A tryptophan, with its broad indole ring, is the most distinctive residue on the strand near the C-terminus of our target, 8-oxo-dGTP diphosphatase.

Target sequence: MRLTTLCYIEKDGKYLMLHRTKKKNDENHDKWIGVGGKFEPGESPDECLIREVKEETGLTLTTYQFRGIVTFCSDEWEDEYMHLFTATEFERRSQSDCVHEQVAKADCECPLYGELTECREGTLEWVDKEKVLSLPTWEGDHLFLERLLSDDPQFFSLKVVYEGEHLAKWTFY

The starting design is a 67-residue minibinder: MYTMSIEDYEAMSPEARRYLQAAVGAGDDSDRVDRILRSLEARGDPSAAALIRVLRARLRELREAEQ

Computed backbone of the complex, before any changes:
Amino acid sequence: MRLTTLCYIEKDGKYLMLHRTKKKNDENHDKWIGVGGKFEPGESPDECLIREVKEETGLTLTTYQFRGIVTFCSDEWEDEYMHLFTATEFERRSQSDCVHEQVAKADCECPLYGELTECREGTLEWVDKEKVLSLPTWEGDHLFLERLLSDDPQFFSLKVVYEGEHLAKWTFY
Amino acid sequence: MYTMSIEDYEAMSPEARRYLQAAVGAGDDSDRVDRILRSLEARGDPSAAALIRVLRARLRELREAEQ
């Protein structure tokens, strides 16, 4: 059983999305997803979330919400519990990550300060929330994305069952 | 608990899909589920037939649990 986090980071009516283009043998190849990854030994969902977002984007999350658990079952891929989050507040790349360390934090003009870190798995883009459902995603992602896009913050449990890339069955609990 | 085939889900209008999401958000609140079901039935949306069956079954389940 894989344990993962997935986060949709929100800013100015947009979600930060990862277009998976760079990794070989990527089950998510050419699809758009949130930011996340696998737990390391001994991690809580929160610890994994914060570490993966920092590693993939350079952002340090400061306000986030545990939105639900998605059980992913497949005939081709390992079963997965995906811990789903949204995040609304974060610190951009810190002064300690900026090569212009001699500049006061408020006065830093480094072009990378506040910019996203390049992600080895693909390209990060801020996508209008209105367009997210039009992106190439796993079919089952629409089910939880519609939950996230609603105004209802209630925690949910969703199971999705795939045959290849086709969603064969789903259940909200 | 809510489930249906992907074909039934994809056949639903975007409006009908919002009723599914509202029902998920209602949890075990049978009065909210009842209101959602009645509102959906009043729309007369033919694409929602599978969802209406699912909501009716859920409402029965919730009301029996309250007895």

All structures and binding effects here are predictions, and experiments might show something different. Each variant is made from the best design so far, the baseline.

## M1F, T3I and L20P

M1F, T3I and L20P alter the binder's N-terminus, strand and second helix. The starting design has no reliable placement on the target, so there are no contacts to describe. Predicted affinity is lower than the baseline's, and we keep the start. The variant cannot be placed either. Proline may disrupt the helix, but its effect is not isolated.

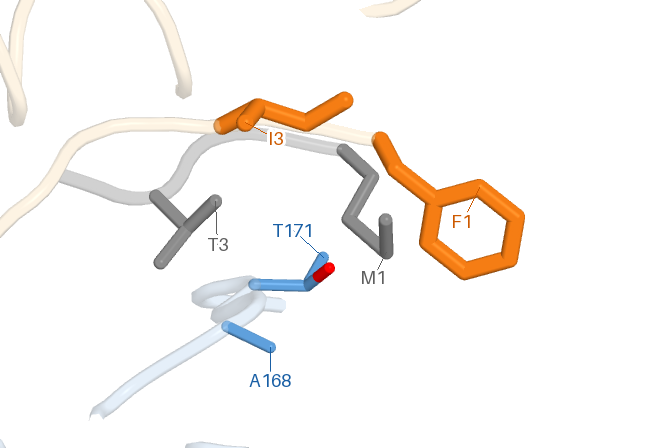
T3I and M1F near target A168 and T171, with the old binder laid onto the new pose, old side chains gray, new ones orange and target residues blue. Only one of the repeated predictions is pictured each time, with dashes for its possible hydrogen bonds; a bond that most other predictions lack is treated as absent in the text.

## I6N

I6N puts an amide in the binder's first helix, where the isoleucine has no assignable partners. It appears highly beneficial to predicted binding and becomes the baseline. The binder now docks convincingly, with N6 against target L167 and W170 and a main-chain hydrogen bond to the backbone of target A168. Isoleucine has the same backbone groups, so asparagine probably helps through fit or local conformation.

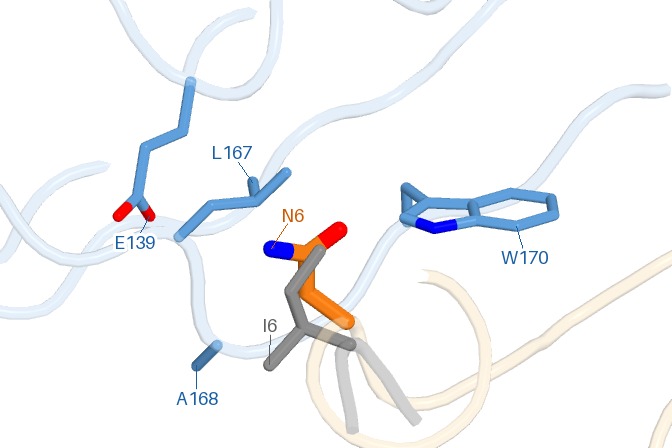
I6N with target E139, L167, A168 and W170.

## M1L, Y2H and S5N

Binder M1 rests on target T171 and Y173, Y2 packs against target F172 and pairs with its backbone, and S5 grazes target A168, K169 and W170. Swapping in M1L, Y2H and S5N is expected to leave a much weaker binder, so all are dropped. The docking becomes uncertain, perhaps because strand pairing is disturbed, though no single substitution can be blamed.

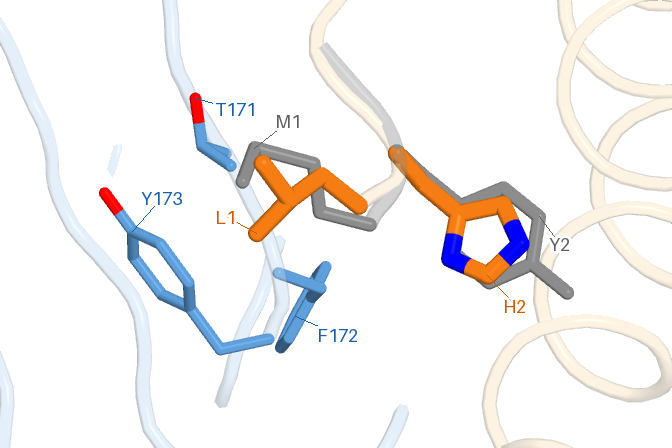
M1L and Y2H with target T171, F172 and Y173.

## G27N

G27, in a binder loop, just reaches target Q154. With G27N applied, modelled binding is reduced, and glycine stays. The asparagine settles against Q154, while binder Y2 loses its packing on target F172. A side chain here may shift the binder's seating.

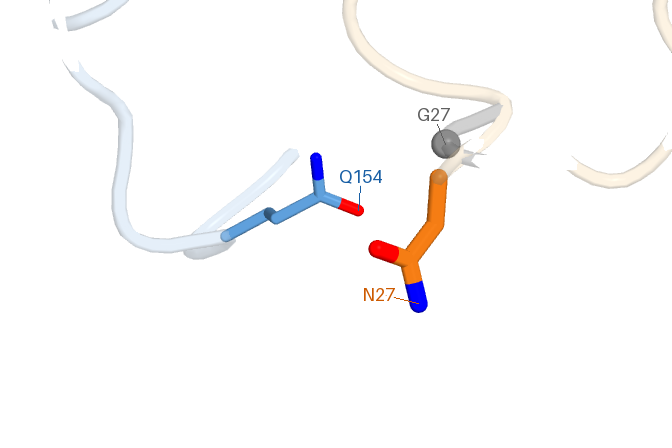
G27N beside target Q154.

## Y2I

Y2I replaces the binder tyrosine that meets target F172 through both packing and a backbone hydrogen bond. Predicted binding improves, and the substitution is carried forward. The hydrogen bond survives and the packing goes, so contacts do not explain the gain. Isoleucine's preference for strand conformations may contribute.

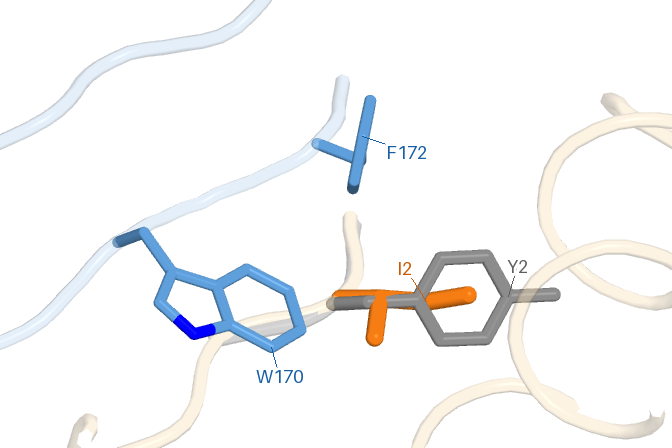
Y2I with target W170 and F172.

## T3L and Q21E

Binder T3 packs against and hydrogen-bonds to target T171. Q21, on the binder's second helix, lies against target E146 and hydrogen-bonds to both E146 and R147. According to the model, T3L with Q21E likely diminishes binding greatly, and neither is kept. No dependable docking remains. Leucine lacks threonine's hydroxyl, and glutamate brings a negative charge beside E146; either could be responsible.

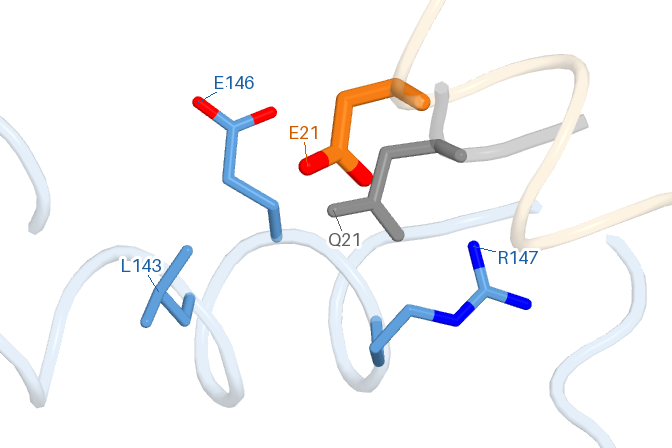
Q21E with target L143, E146 and R147.

## R17G and G25S

R17G and G25S both fall in the binder's second helix, where R17 brushes target E146 and G25 skims target R147, D152 and Q154. The variant's computed affinity is lower, so the baseline stands. S25 gains hydrogen bonds to R147 and D152, while G17 makes no lasting contact. Those bonds may be outweighed by glycine loosening the helix or serine crowding the interface.

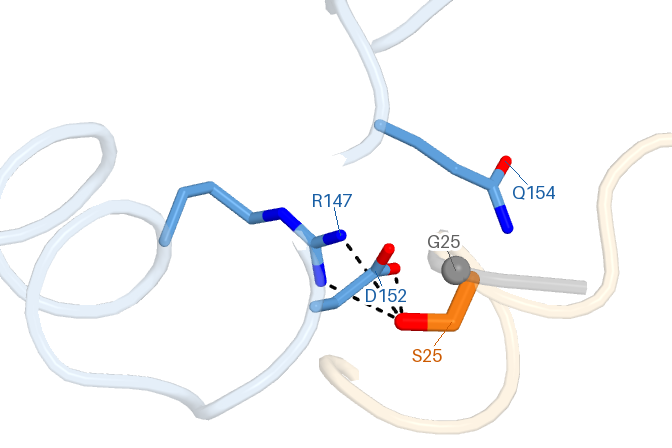
G25S with target R147, D152 and Q154.

## Q21R

Q21R changes only the binder glutamine that sits against target E146 and R147. In the prediction it appears severely detrimental, and it is discarded. Arginine makes only glancing contact with that pair, and binder V24 comes off R147, although binder N6 gains packing on target W170. Its length, or repulsion from R147, plausibly outweighs any attraction to E146.

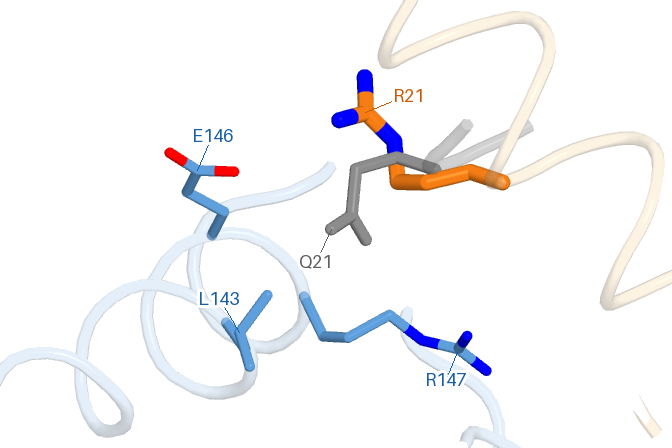
Q21R with target L143, E146 and R147.

## I2V

Binder I2 pairs with the backbone of target F172. Swapping in I2V, which removes one carbon, is predicted to give a weaker binder, so isoleucine remains. The backbone bond persists and binder N6 gains packing on target W170, leaving the loss unexplained by contacts. Valine also favors strands, so strand preference alone cannot account for isoleucine's advantage.

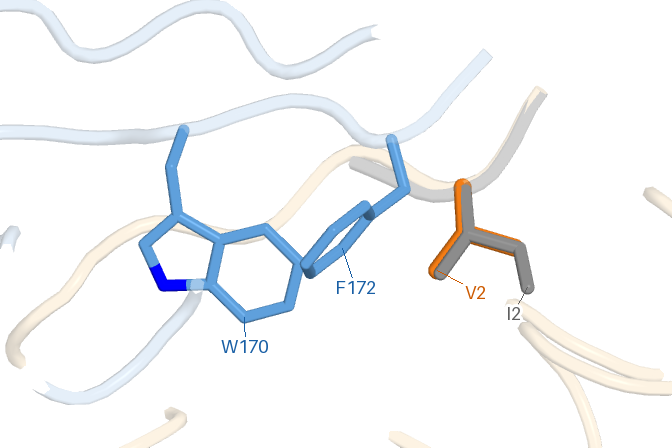
I2V with target W170 and F172.

## T3E and S5E

On the binder's strand, T3 packs and hydrogen-bonds with target T171, and S5 lightly touches the stretch around target K169. With T3E and S5E applied, computed binding is enhanced, and both join the baseline. E3 preserves the interactions with T171, E5 grazes target A168 and K169, and binder N6 gains a hydrogen bond and packing with target W170. Attraction to K169 might help, but no salt bridge appears and the substitutions are not separated.

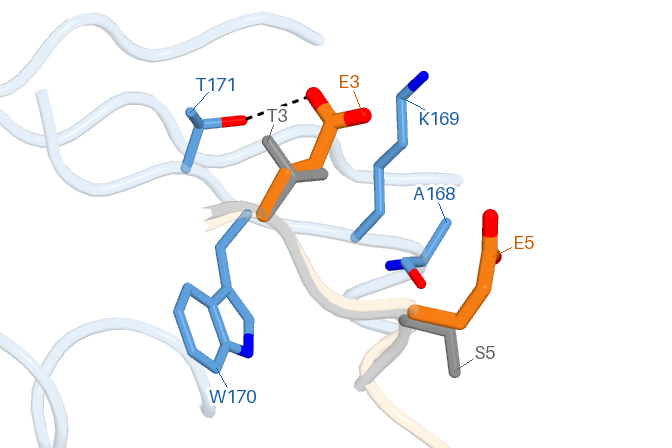
T3E and S5E with target A168, K169, W170 and T171.

## G25L

G25L adds a bulky side chain where the binder's glycine skims target R147, D152 and Q154. Predicted binding suffers badly, and we retain glycine. Leucine lies against R147, but binder Q21 loses its hydrogen bonds to that arginine and binder V24 loses its packing there. Leucine seems to act as a wedge, holding the helix away.

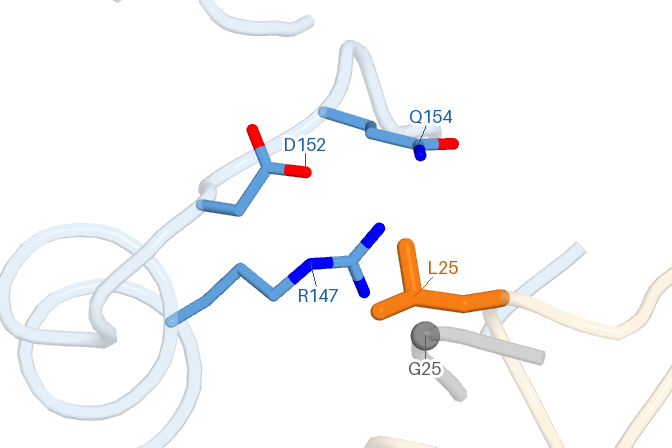
G25L with target R147, D152 and Q154.

## E3K, L20H and G25M

Binder E3 engages target T171, L20 leans on target W170, and G25 lies close to target R147, D152 and Q154. The model suggests that E3K, L20H and G25M together sharply diminish binding, so the baseline is unchanged. The variant has no trustworthy placement. Charge reversal, a polar ring against the tryptophan and bulk at position 25 are all candidates, the last consistent with G25L.

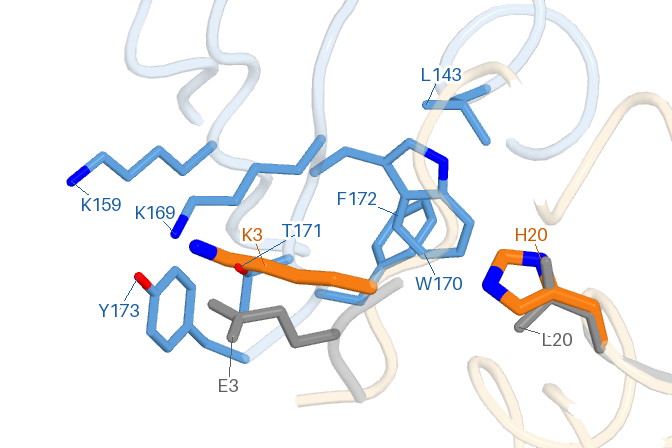
E3K and L20H, with the variant laid onto the earlier design's pose, near target residues including K169, W170, T171 and F172.

## E3K, M4Q and E5D

E3K, M4Q and E5D rewrite much of the binder's strand. E3 bonds to target T171, M4 packs against target W170 and pairs with its backbone, and E5 brushes target A168 and K169. Expected affinity is far lower than the baseline's, and the set is rejected. The docking is again unresolved. Glutamine may cover the indole less well, aspartate favors strands poorly, and lysine could repel K169.

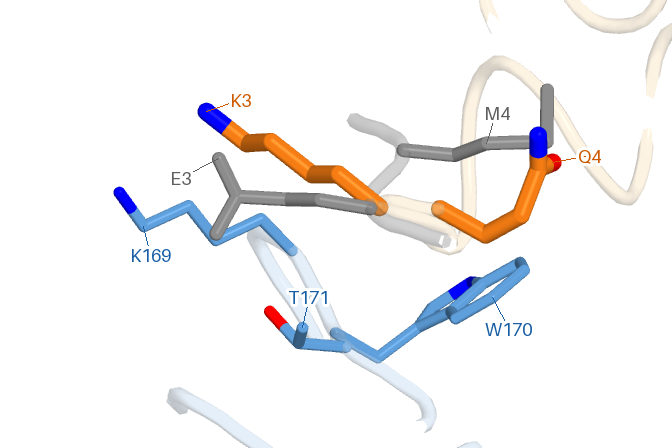
M4Q and E3K, with the variant laid onto the earlier design's pose, near target K169, W170 and T171.

## E5R, Q21M and A49P

Binder E5 sits at the fringe of target A168 and K169, Q21 packs against target E146 and hydrogen-bonds to R147, and A49, in the fourth helix, has no regular target partner. E5R, Q21M and A49P together appear beneficial to modelled binding and form the new baseline.

M21 spreads across target L143, E146, R147 and F172, retaining a backbone-mediated hydrogen bond with R147. R5 remains peripheral, and P49 makes no persistent contact. Methionine's broader nonpolar packing is the most visible explanation, though no variant isolates it.

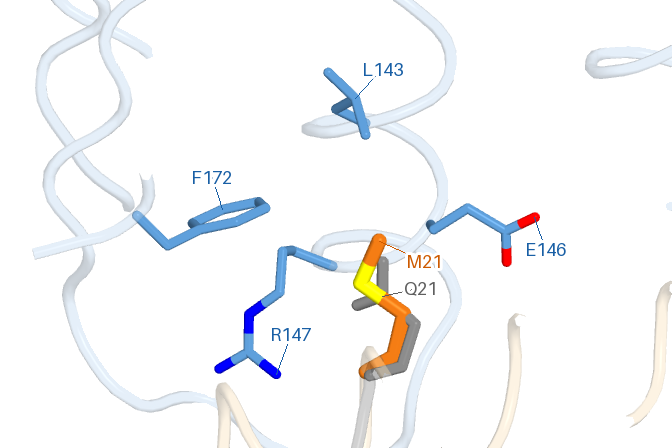
Q21M with target L143, E146, R147 and F172.

## V24Q and G25L

Binder V24 rests on target R147 and F172, and G25 skirts target R147, D152 and Q154. Swapping in V24Q and G25L is predicted to weaken the binder greatly, and neither is retained. Q24 keeps only F172, while L25 merely grazes target R147, S150, D152 and Q154. Binder M21 loses target L143 and F172, although binder Y9 gains a hydrogen bond to target E146. The helix is probably displaced, and since G25L is costly alone, V24Q's share is unclear.

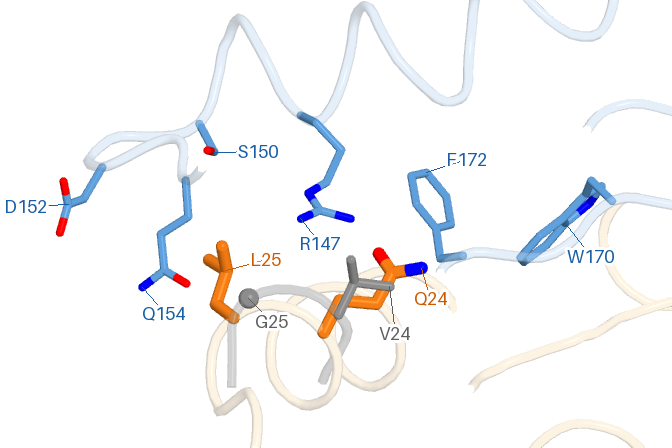
V24Q and G25L with target R147, S150, D152, Q154, W170 and F172.

## R5S

Binder R5 has only marginal contact with target A168 and K169. With R5S restoring the original serine, predicted binding is reduced, so arginine stays. Serine brushes the same residues and target W170, but binder N6 loses its hydrogen bond and packing with W170. Both glutamate and arginine at position 5 accompany those interactions, suggesting that length matters more than charge.

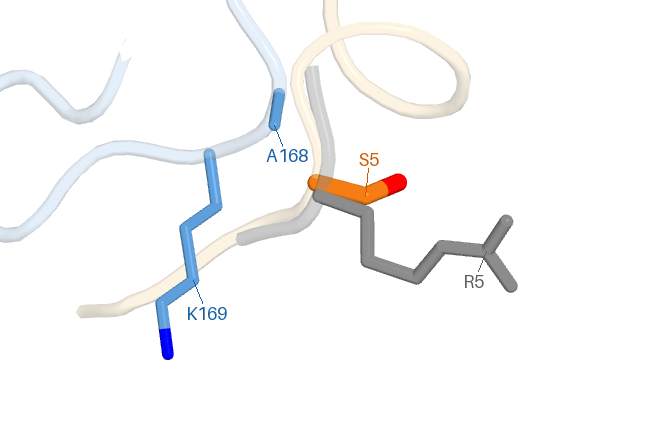
R5S with target A168 and K169.

## What the target asks of a binder

The best design is the E5R, Q21M and A49P variant, predicted to bind far better than the start. Relative to that start, it carries Y2I, T3E, S5R, I6N, Q21M and A49P.

Final sequence: MIEMRNEDYEAMSPEARRYLMAAVGAGDDSDRVDRILRSLEARGDPSAPALIRVLRARLRELREAEQ

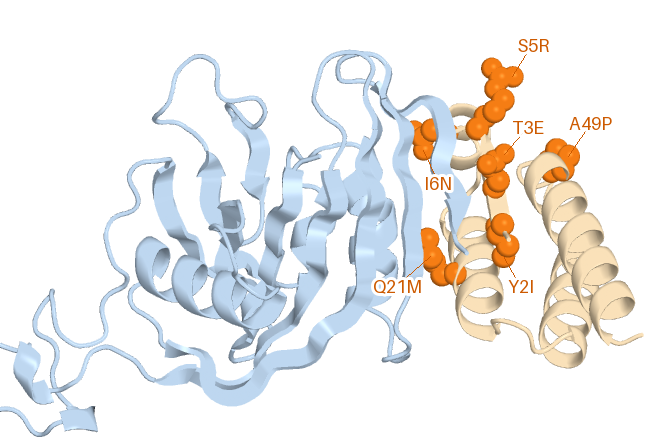
The final complex, with the target pale blue, the binder pale orange and side chains that differ from the start as orange spheres.

The predictions favor a binder that pairs with the target's C-terminal strand, through backbone bonds from binder positions 2, 4 and 6 to target F172, W170 and A168. They prefer isoleucine to tyrosine or valine at 2, asparagine to isoleucine at 6, and a long side chain at 5. Threonine or glutamate at 3 can hydrogen-bond to target T171, and binder M1 covers target T171 and Y173. Target W170 is the hub, surrounded by binder M4, N6, Y9 and L20.

On the binder's second helix, the favored design has nonpolar M21 and V24 against target R147 and F172, with M21 also reaching L143 and E146, and glycine at 25 apparently allowing a close approach. The predictions argue against bulk at 25, arginine at 21 and asparagine at 27. More tentatively, since the evidence comes from combined substitutions, they also disfavor glutamate at 21, leucine or lysine at 3, and polar replacements at 4 and 20.